Mutating a minibinder against the phosphohistidine phosphatase SixA

The target, SixA from Myxococcota: MIVFLVRHGHAVDEAPGAPDHARYLTAEGRAAARALALRLSWIDCWPDRVWTSPLTRAIQTAELVVAGLSWGGVIEAVPALAPDGDVRGVAARIRELDAGAQVVVVGHEPALSGLGAVLTARPDFPALRKAQAARLDDVAALRQEGRGPMELQWTFGFADDAATPHV

The starting binder, 83 residues long: MSFFKIGFKIILNPELAKELEKELEKFGELKDLMEKVEKGEKLTEEEKKKVFDFLAKNSKKFNKNSKVITGMFLSKIMQLDEN

The predicted pose of the binder on its target:
């Protein structure tokens, strides 16, 4: 199993016409999401599922990512991925997927790093920056040797090259 | 109903699709603008202001389904502006 955790891109500040749930991506946030999608396409990101928070900035990020991947599937809005959502419930849904599944999960901090901590059994899972992705592998599941804690393989970040493993 | 053809890239289970249709009735004030966007038409700045004013008035009472509808609609508006 492979999980890609994706934090939404930069969004406008909250205002009367842009309440928190409807805060939309800035031009910079959209450009960063497109750049992220291009990077994911170079490392053979081939998702079976794309799940997103129902908040506008997450939906936009998910749509830009799937467009850059030329992915023809259907994005699912998952309420538990909202900022106050049920992180453990999302982890349980991920563990119910086929052992060879790849899933992209678009959400928010601190919920995404909380999800990463649950999936890896590591409370020190790093926070994601906006328009950043983290790859988690269940190596045992990928080898068809049962299920285990997931392992952080890499993050896409300014300090880390995407070709450099996170270990 | 037509708006959901644009938005069905983000699919909830069939029960939630019915809930989204009920929730869409709350967006009746925006119906004509939502139909324009579904047809691939850009909104004018005045029309976008109407959308944002509606959100300012009504967003406090939005549930998860209203948020999904809002997200799909705003996403398409912004996408059309760039094309």
């Amino acid at each position: 199993m492979i999980v890609f955790l994706v934090r939404h891109g930069h969004a406008v500040d909250e205002a009367p016409g842009a309440p928190d749930h409807a805060r939309y991506l800035t031009a910079e946030g959209r450009a960063a999401a497109r750049a992220l999608a291009l990077r994911l396409s170079w490392i053979d990101c081939w998702p079976d599922r794309v799940w997103t928070s129902p908040l506008t900035r997450a939906i936009q990020t998910a749509e830009l990512v799937v467009a850059g991947l030329s992915w023809g599937g259907v994005i699912e809005a998952v309420p538990a991925l909202a900022p106050d959502g049920d992180v453990r419930g999302v982890a349980a849904r991920i563990r119910e997927l086929d052992a060879g599944a790849q899933v992209v999960v678009v959400g928010h901090e601190p919920a995404l790093s909380g999800l990463g901590a649950v999936l890896t059994a590591r409370p020190d899972f790093p926070a994601l920056r906006k328009a950043q992705a983290a790859r988690l592998d269940d190596v045992a599941a990928l080898r068809q040797e049962g299920r285990g804690p997931m392992e952080l393989q890499w993050t896409f970040g300014f300090a880390d090259d995407a070709a450099t493993p996170h270990v | 109903m037509s708006f959901f053809k644009i938005g069905f890239k983000i699919i909830l289970n069939p029960e939630l699709a019915k809930e989204l249709e009920k929730e869409l009735e709350k967006f009746g004030e925006l119906k004509d603008l939502m139909e324009k966007v579904e047809k691939g038409e850009k909104l004018t700045e005045e029309e976008k202001k109407k959308v944002f004013d509606f959100l300012a008035k009504n967003s406090k009472k939005f549930n998860k389904n209203s948020k999904v509808i809002t997200g799909m609609f705003l996403s398409k508006i912004m996408q059309l502006d760039e094309n």

The site on SixA includes a stretch of loop and helix from P16 to Y24, the basic residues R30 and R34, a segment from P54 to E63, and a strand with its flanks from V74 to P79. The starting binder meets it mainly through helices 3 and 4. All structures and outcomes here are computed, and none has been tested in the laboratory. Each mutant of the binder is made from the best design so far and compared with it.

1. Binder A56, in helix 3, rests against target P16 and shares a backbone hydrogen bond with it. What does A56S do? The mutant ranks far lower, and the calculation cannot place it reliably on SixA. Serine is a poorer helix former than alanine and may unsettle this backbone contact, though that is only an inference.

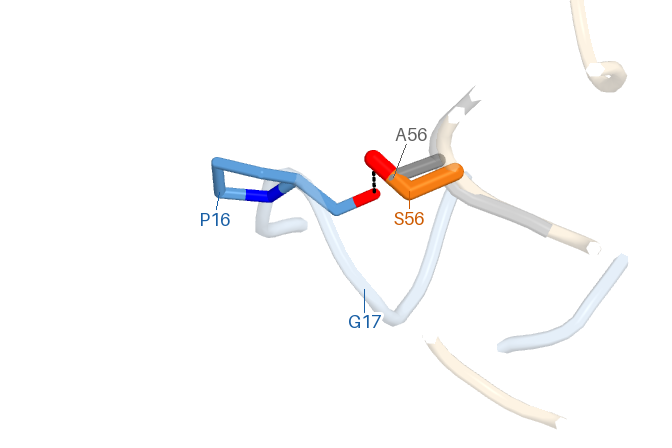
A56S beside target P16 and G17, with the old side chain gray, the new one orange and target residues blue. These views use one predicted model apiece and draw its polar contacts as dashes; a bond that most other predictions lack is treated as absent in the text.

2. Binder F52 contacts target G17 and Y24, A56 meets P16, G71 grazes T56 and I59, and L74 lies against A22 and T56. How does F52Y/A56F/G71H/L74M fare? It is strongly disfavored, with no dependable binding arrangement. Histidine in place of glycine could crowd helix 4 against the target, but any of the four mutations may contribute.

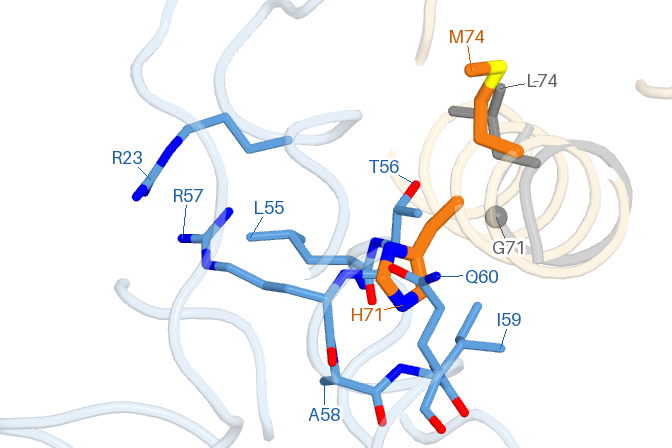
G71H and L74M overlaid on the earlier pose, with target R23 and L55 through Q60.

3. What follows from I10S/A56N/S59M/V68G, given that binder I10 brushes target A77 while A56, S59 and V68 sit against target prolines P16, P19 and P54? The predicted effect is large and negative, and the binder's position becomes uncertain. Losing nonpolar side chains and putting glycine into helix 4 may harm both fold and interface.

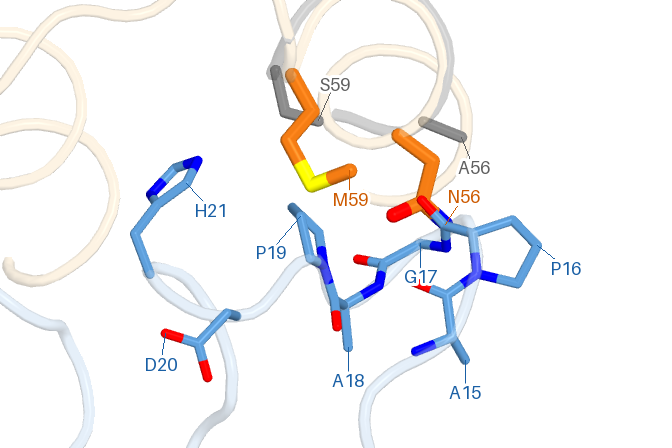
A56N and S59M overlaid on the earlier pose, with target A15 through H21.

4. Binder K64, early in helix 4, leans on target P79. What happens when K64E reverses its charge? The mutant ranks far higher and becomes the best design so far, so E64 is carried forward. Glutamate touches the same proline, and that contact does not explain the gain. A negative charge may suit the start of the helix or ease repulsion among the binder's nearby lysines.

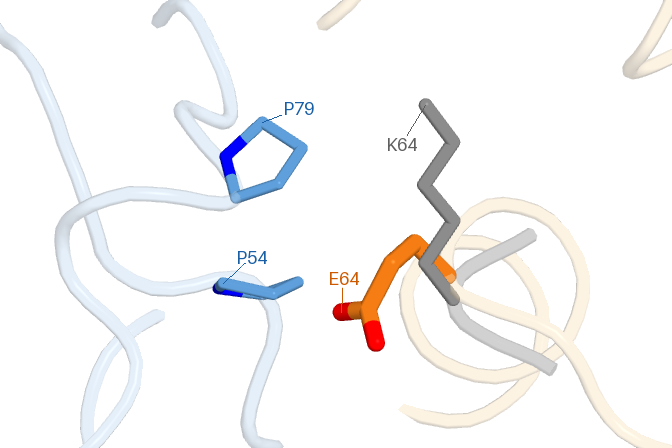
K64E with target P54 and P79.

5. Binder F52, F62 and E64 touch target Y24, H21 and P79, respectively, and E82 forms salt bridges with target R30 and R34. Where does F52A/F62H/E64D/E82Y rank? It falls far lower. Binder H62 and Y82 hydrogen-bond to target H21 and R30, and D64 stays on P79, but A52 only skims P16 and G17. The new bonds probably cannot make up for the lost salt bridges and aromatic packing.

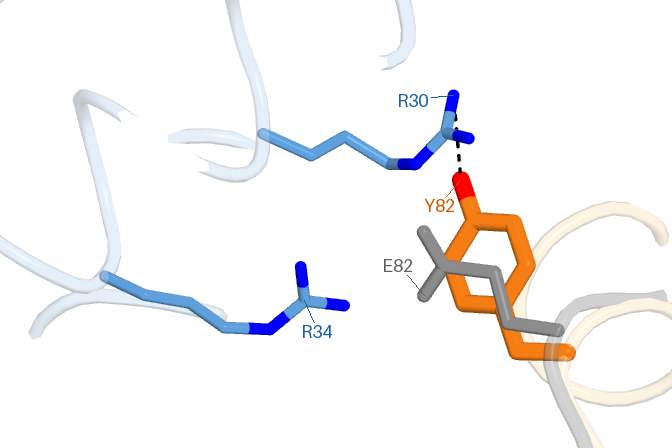
E82Y with target R30 and R34.

6. Binder I10, in strand 1, lies against target I75. In helix 4, T70 meets target H21, G71 grazes T56 and I59, and M78 contacts Y24. How does the calculation treat I10P/T70A/G71A/M78H? It strongly disfavors the mutant and finds no convincing placement. Proline lacks a backbone NH and may distort the strand, although its effect cannot be separated from the others.

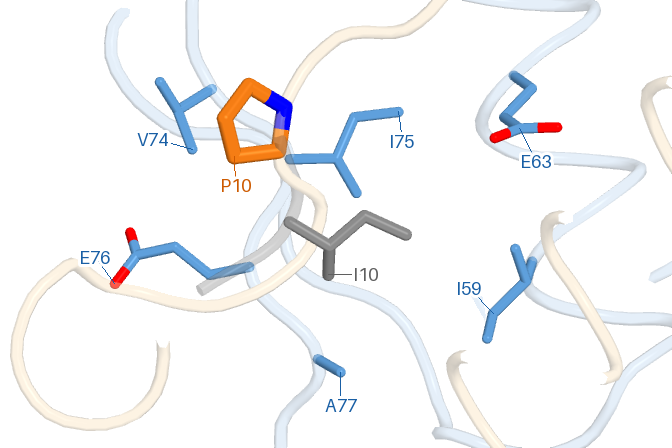
I10P with target I59, E63 and V74 through A77.

7. Binder K67, in helix 4, lies alongside target H21. What comes of shortening it with K67S? The predicted effect is strongly negative. S67 touches target H21 and L55 and hydrogen-bonds with P54 and T56, but binder E64 leaves target P79, and binder L74 leaves A22 and T56. The small residue seems to let the helix settle differently, gaining local bonds at the cost of packing elsewhere.

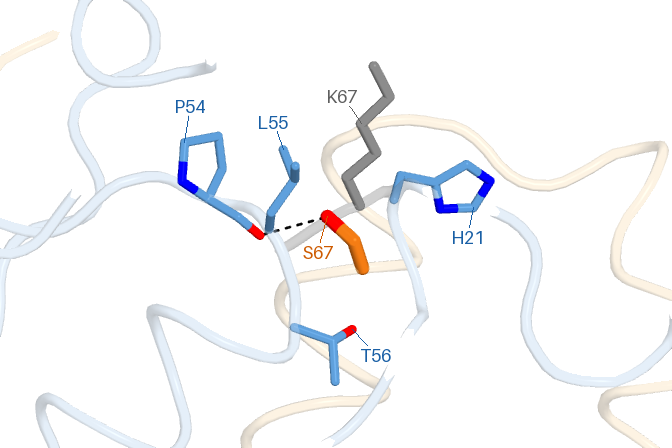
K67S with target H21, P54, L55 and T56.

8. Binder S59, K67 and M78 contact target P19, H21 and Y24, while E82 pairs with R30 and R34. What is the effect of S59D/K67H/M78W/E82W? The mutant ranks far lower. The new residues still reach target P19, H21, Y24 and R30, but the salt bridges vanish, the binder shifts, and its F62 loses target H21. Lost charge pairing and the bulk of the tryptophans are plausible causes.

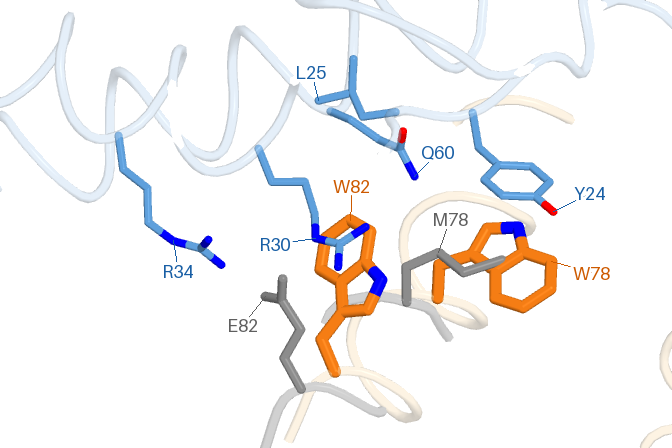
E82W and M78W with target Y24, L25, R30, R34 and Q60.

9. The ring of binder F52, in helix 3, sits against target Y24. Does adding a hydroxyl through F52Y matter? It does, and the mutant ranks lower. Y52 keeps that partner, and binder L55 gains contact with target P19, so the contacts offer no clear cause. The hydroxyl may be costly to bury here.

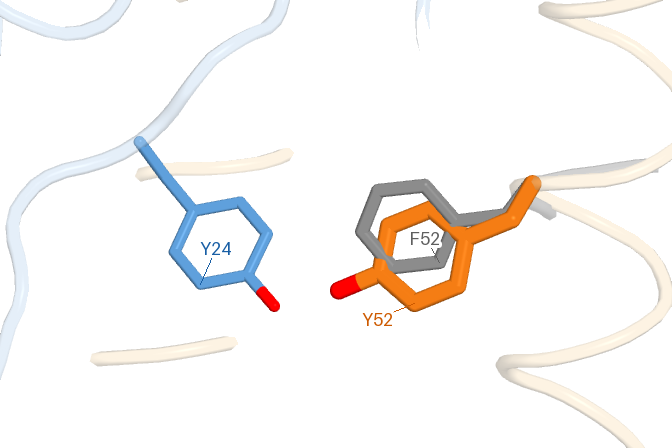
F52Y with target Y24.

10. Binder K9 lightly touches target V74 and I75, while S59, E64 and M78 meet target P19, P79 and Y24. How does K9Q/S59E/E64F/M78G compare? It ranks about the same and is not kept. Binder Q9 makes a backbone hydrogen bond with target I75, E59 stays on P19, and F64 spreads over P54, A77, V78 and P79. Binder G78 has no lasting contact, however, and V68 loses target P54, so gains and losses may cancel.

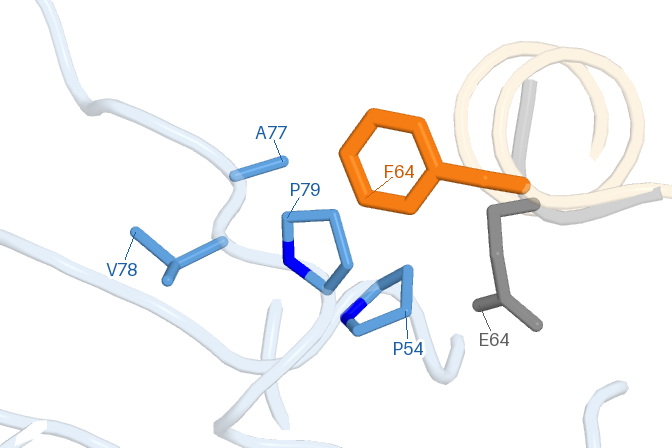
E64F with target P54, A77, V78 and P79.

11. Binder E19, in helix 2, has no stable partner on SixA, whereas K67 meets target H21, M72 brushes I59 and M78 contacts Y24. What does E19Q/K67Y/M72Y/M78A bring? It is heavily disfavored. Binder Y67 covers target P19, H21 and A22, and Y72 reaches T56, I59 and Q60 and hydrogen-bonds to E63. Binder A78 keeps Y24, and Q19 stays free. Yet the binder moves, pulling S59 off target P19 and V68 off P54, which suggests that the added bulk displaces useful packing.

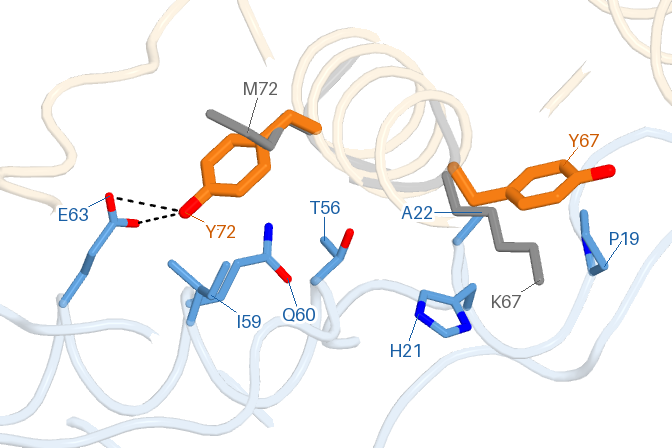
K67Y and M72Y with target P19, H21, A22, T56, I59, Q60 and E63, the old binder overlaid on the new pose.

12. Binder L12 sits in a loop and makes no persistent contact with the target. What does L12E change? The ranking is essentially level, and leucine stays. Glutamate finds no steady partner either, which probably explains why a charge is tolerated here.

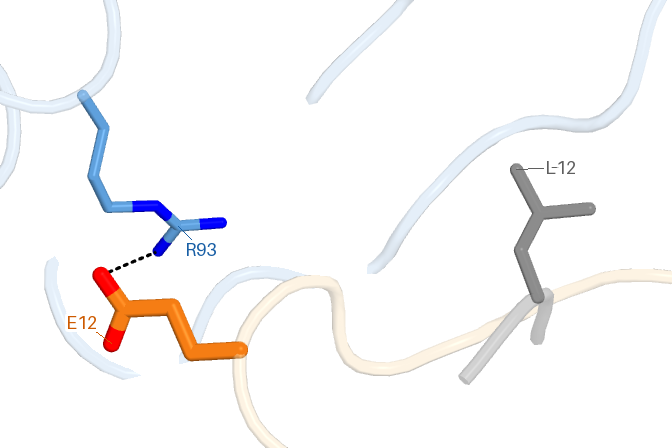
L12E with target R93, the old binder overlaid on the new pose.

13. Along binder helix 4, E64 touches target P79, V68 lies against P54 and A77, S75 hydrogen-bonds to E63, and M78 meets Y24. How does E64L/V68Y/S75N/M78L rank? It comes out far lower, without a trustworthy model of the complex. Larger side chains at 68 and 75 may not fit, but no single mutation can be blamed.

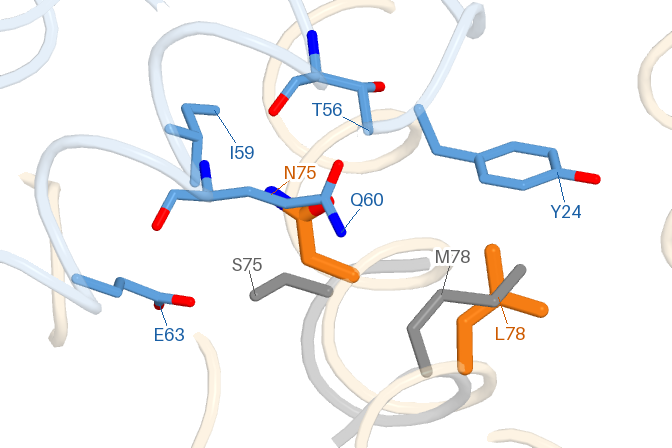
S75N and M78L overlaid on the earlier pose, with target Y24, T56, I59, Q60 and E63.

14. In the best design so far, binder A56 only grazes target G17. What is predicted for A56E? The effect is roughly neutral, and alanine is retained. E56 rests on target P16, and binder S59 gains a hydrogen bond to target H21. The position can evidently hold a larger, polar residue. Glutamate may suit the helix better than serine does, but A56S is made in a binder lacking E64, so the comparison is imperfect.

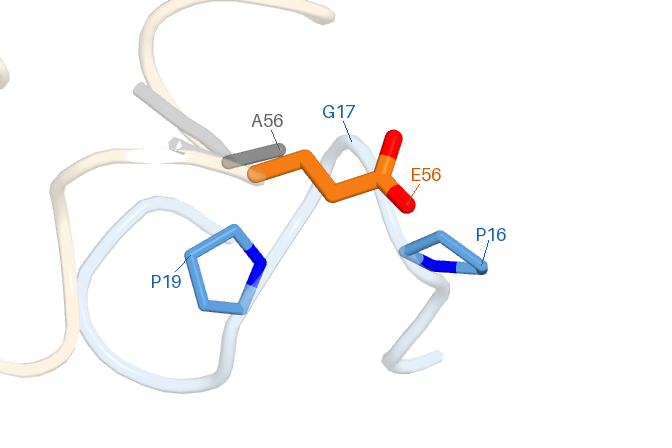
A56E with target P16, G17 and P19.

15. Binder E64 contacts target P79, K67 and T70 both touch H21, and L74 covers A22 and T56. What results from E64K/K67Y/T70S/L74G? The calculation strongly disfavors it and leaves its placement unresolved. Undoing the favorable K64E probably contributes, and glycine at 74 may both remove packing and loosen the helix.

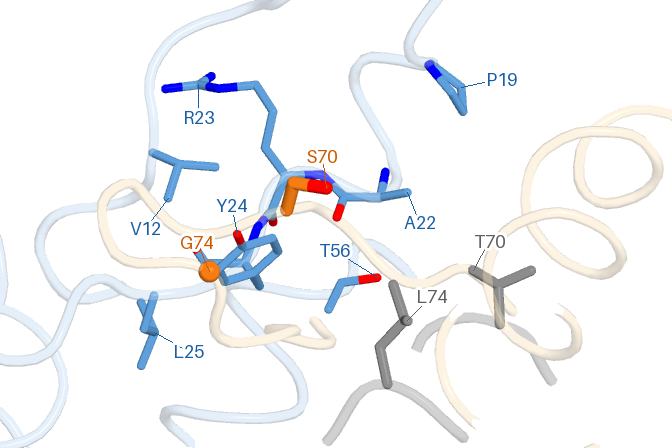
T70S and L74G overlaid on the earlier pose, with target V12, P19, A22 through L25, and T56.

16. Binder L55, in helix 3, makes glancing contact with target P19 and A22. How does the larger side chain of L55F do? The predicted effect is negative. Phenylalanine merely skirts target P16, G17 and P19, so it appears to add bulk without finding a snug fit on this loop.

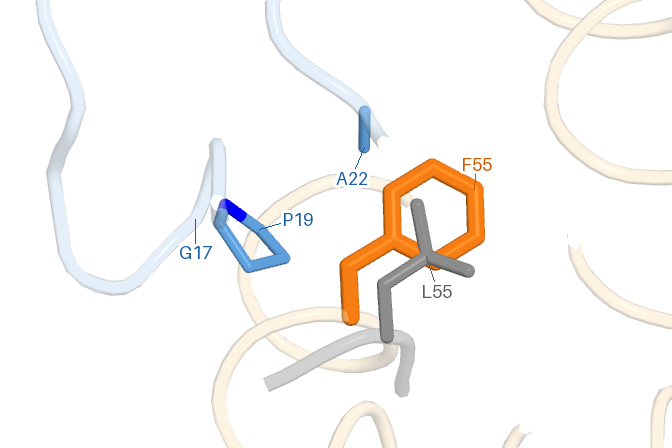
L55F with target G17, P19 and A22.

17. Binder K9 and I11 brush target V74 and I75, with I11 also near A77. Binder K67 meets target H21, and M72 grazes I59. Where does K9W/I11L/K67N/M72L land? It ranks lower. N67 keeps target H21 and L72 lightly touches I59 and E63, but W9 and L11 hold no steady contact. A looser approach between the binder and target strands may be responsible.

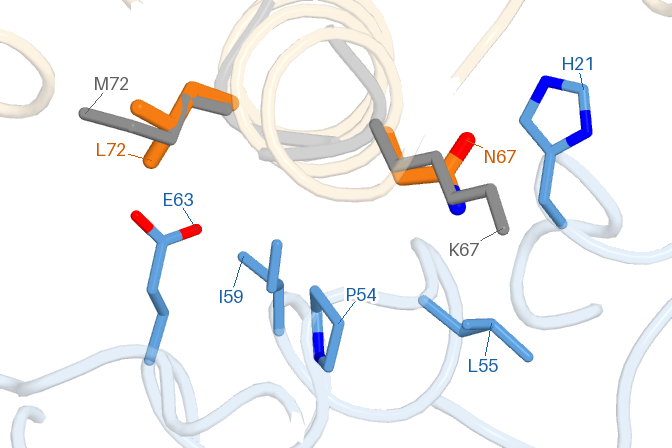
K67N and M72L with target H21, P54, L55, I59 and E63.

18. Binder I6, in helix 1, and K76, in helix 4, have no regular target contact, while K67 lies against target H21 and M72 brushes I59. What does I6E/K67Y/M72I/K76R do? It is favored by the calculation and becomes the best design so far. Y67 spans target H21 and P54, while E6, I72 and R76 make no lasting contact. Binder L55 also settles on target P19, and S59 hydrogen-bonds to H21. The tyrosine is a tempting explanation, but it is never tried alone and also appears in the strongly disfavored mutants 11 and 15.

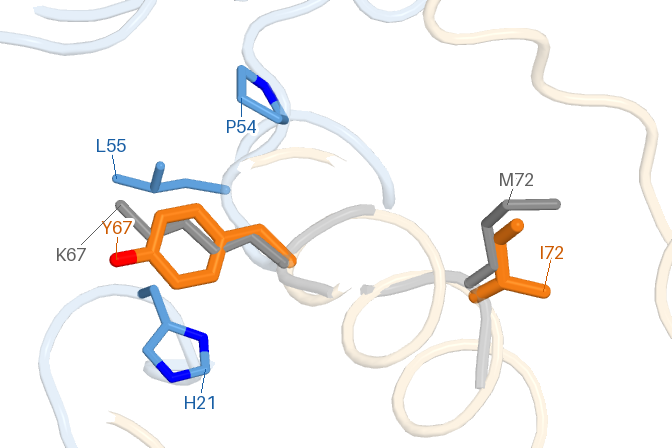
K67Y and M72I with target H21, P54 and L55.

The best design overall carries I6E/K64E/K67Y/M72I/K76R, ranks far higher than the start and has a confidently predicted interface. Its sequence is: MSFFKEGFKIILNPELAKELEKELEKFGELKDLMEKVEKGEKLTEEEKKKVFDFLAKNSKKFNENSYVITGIFLSRIMQLDEN

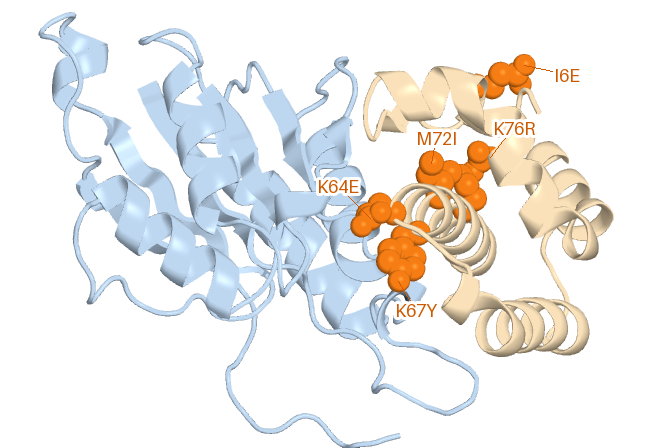
The final complex, with the target pale blue, the binder pale orange and side chains that differ from the start as orange spheres.

Against SixA, the predictions favor a binder whose helix 4 carries much of the interface. Nonpolar binder residues V68, L74 and M78 cover target P54 and A77, A22 and T56, and Y24, respectively. The small, polar S75 hydrogen-bonds to target E63, and the acidic E82 pairs with target R30 and R34. These positions are mutated only in combinations, so their individual needs are inferred, and one mutant loses M78 with little net change. The clearest preferences are glutamate over lysine at 64 and lysine over serine at 67, where the best design lays a tyrosine across target H21 and P54.

Beside that helix, the predictions favor phenylalanine over tyrosine at binder position 52, against target Y24, and leucine over phenylalanine at 55, against P19. Binder S59, F62 and T70 gather around target H21. Binder strand 1 forms backbone hydrogen bonds with target I75 and A77, supported by nonpolar packing from I10 and I11. Binder positions 12 and 56 tolerate glutamate.

The calculation disfavors serine at 56 in the starting binder, as well as combinations that remove the acid at 82, put proline in the strand, enlarge G71 or reduce V68 or L74 to glycine. Extra contacts at a mutated residue are a poor guide on their own, since several mutants gain them, lose established packing or salt bridges, and rank far lower.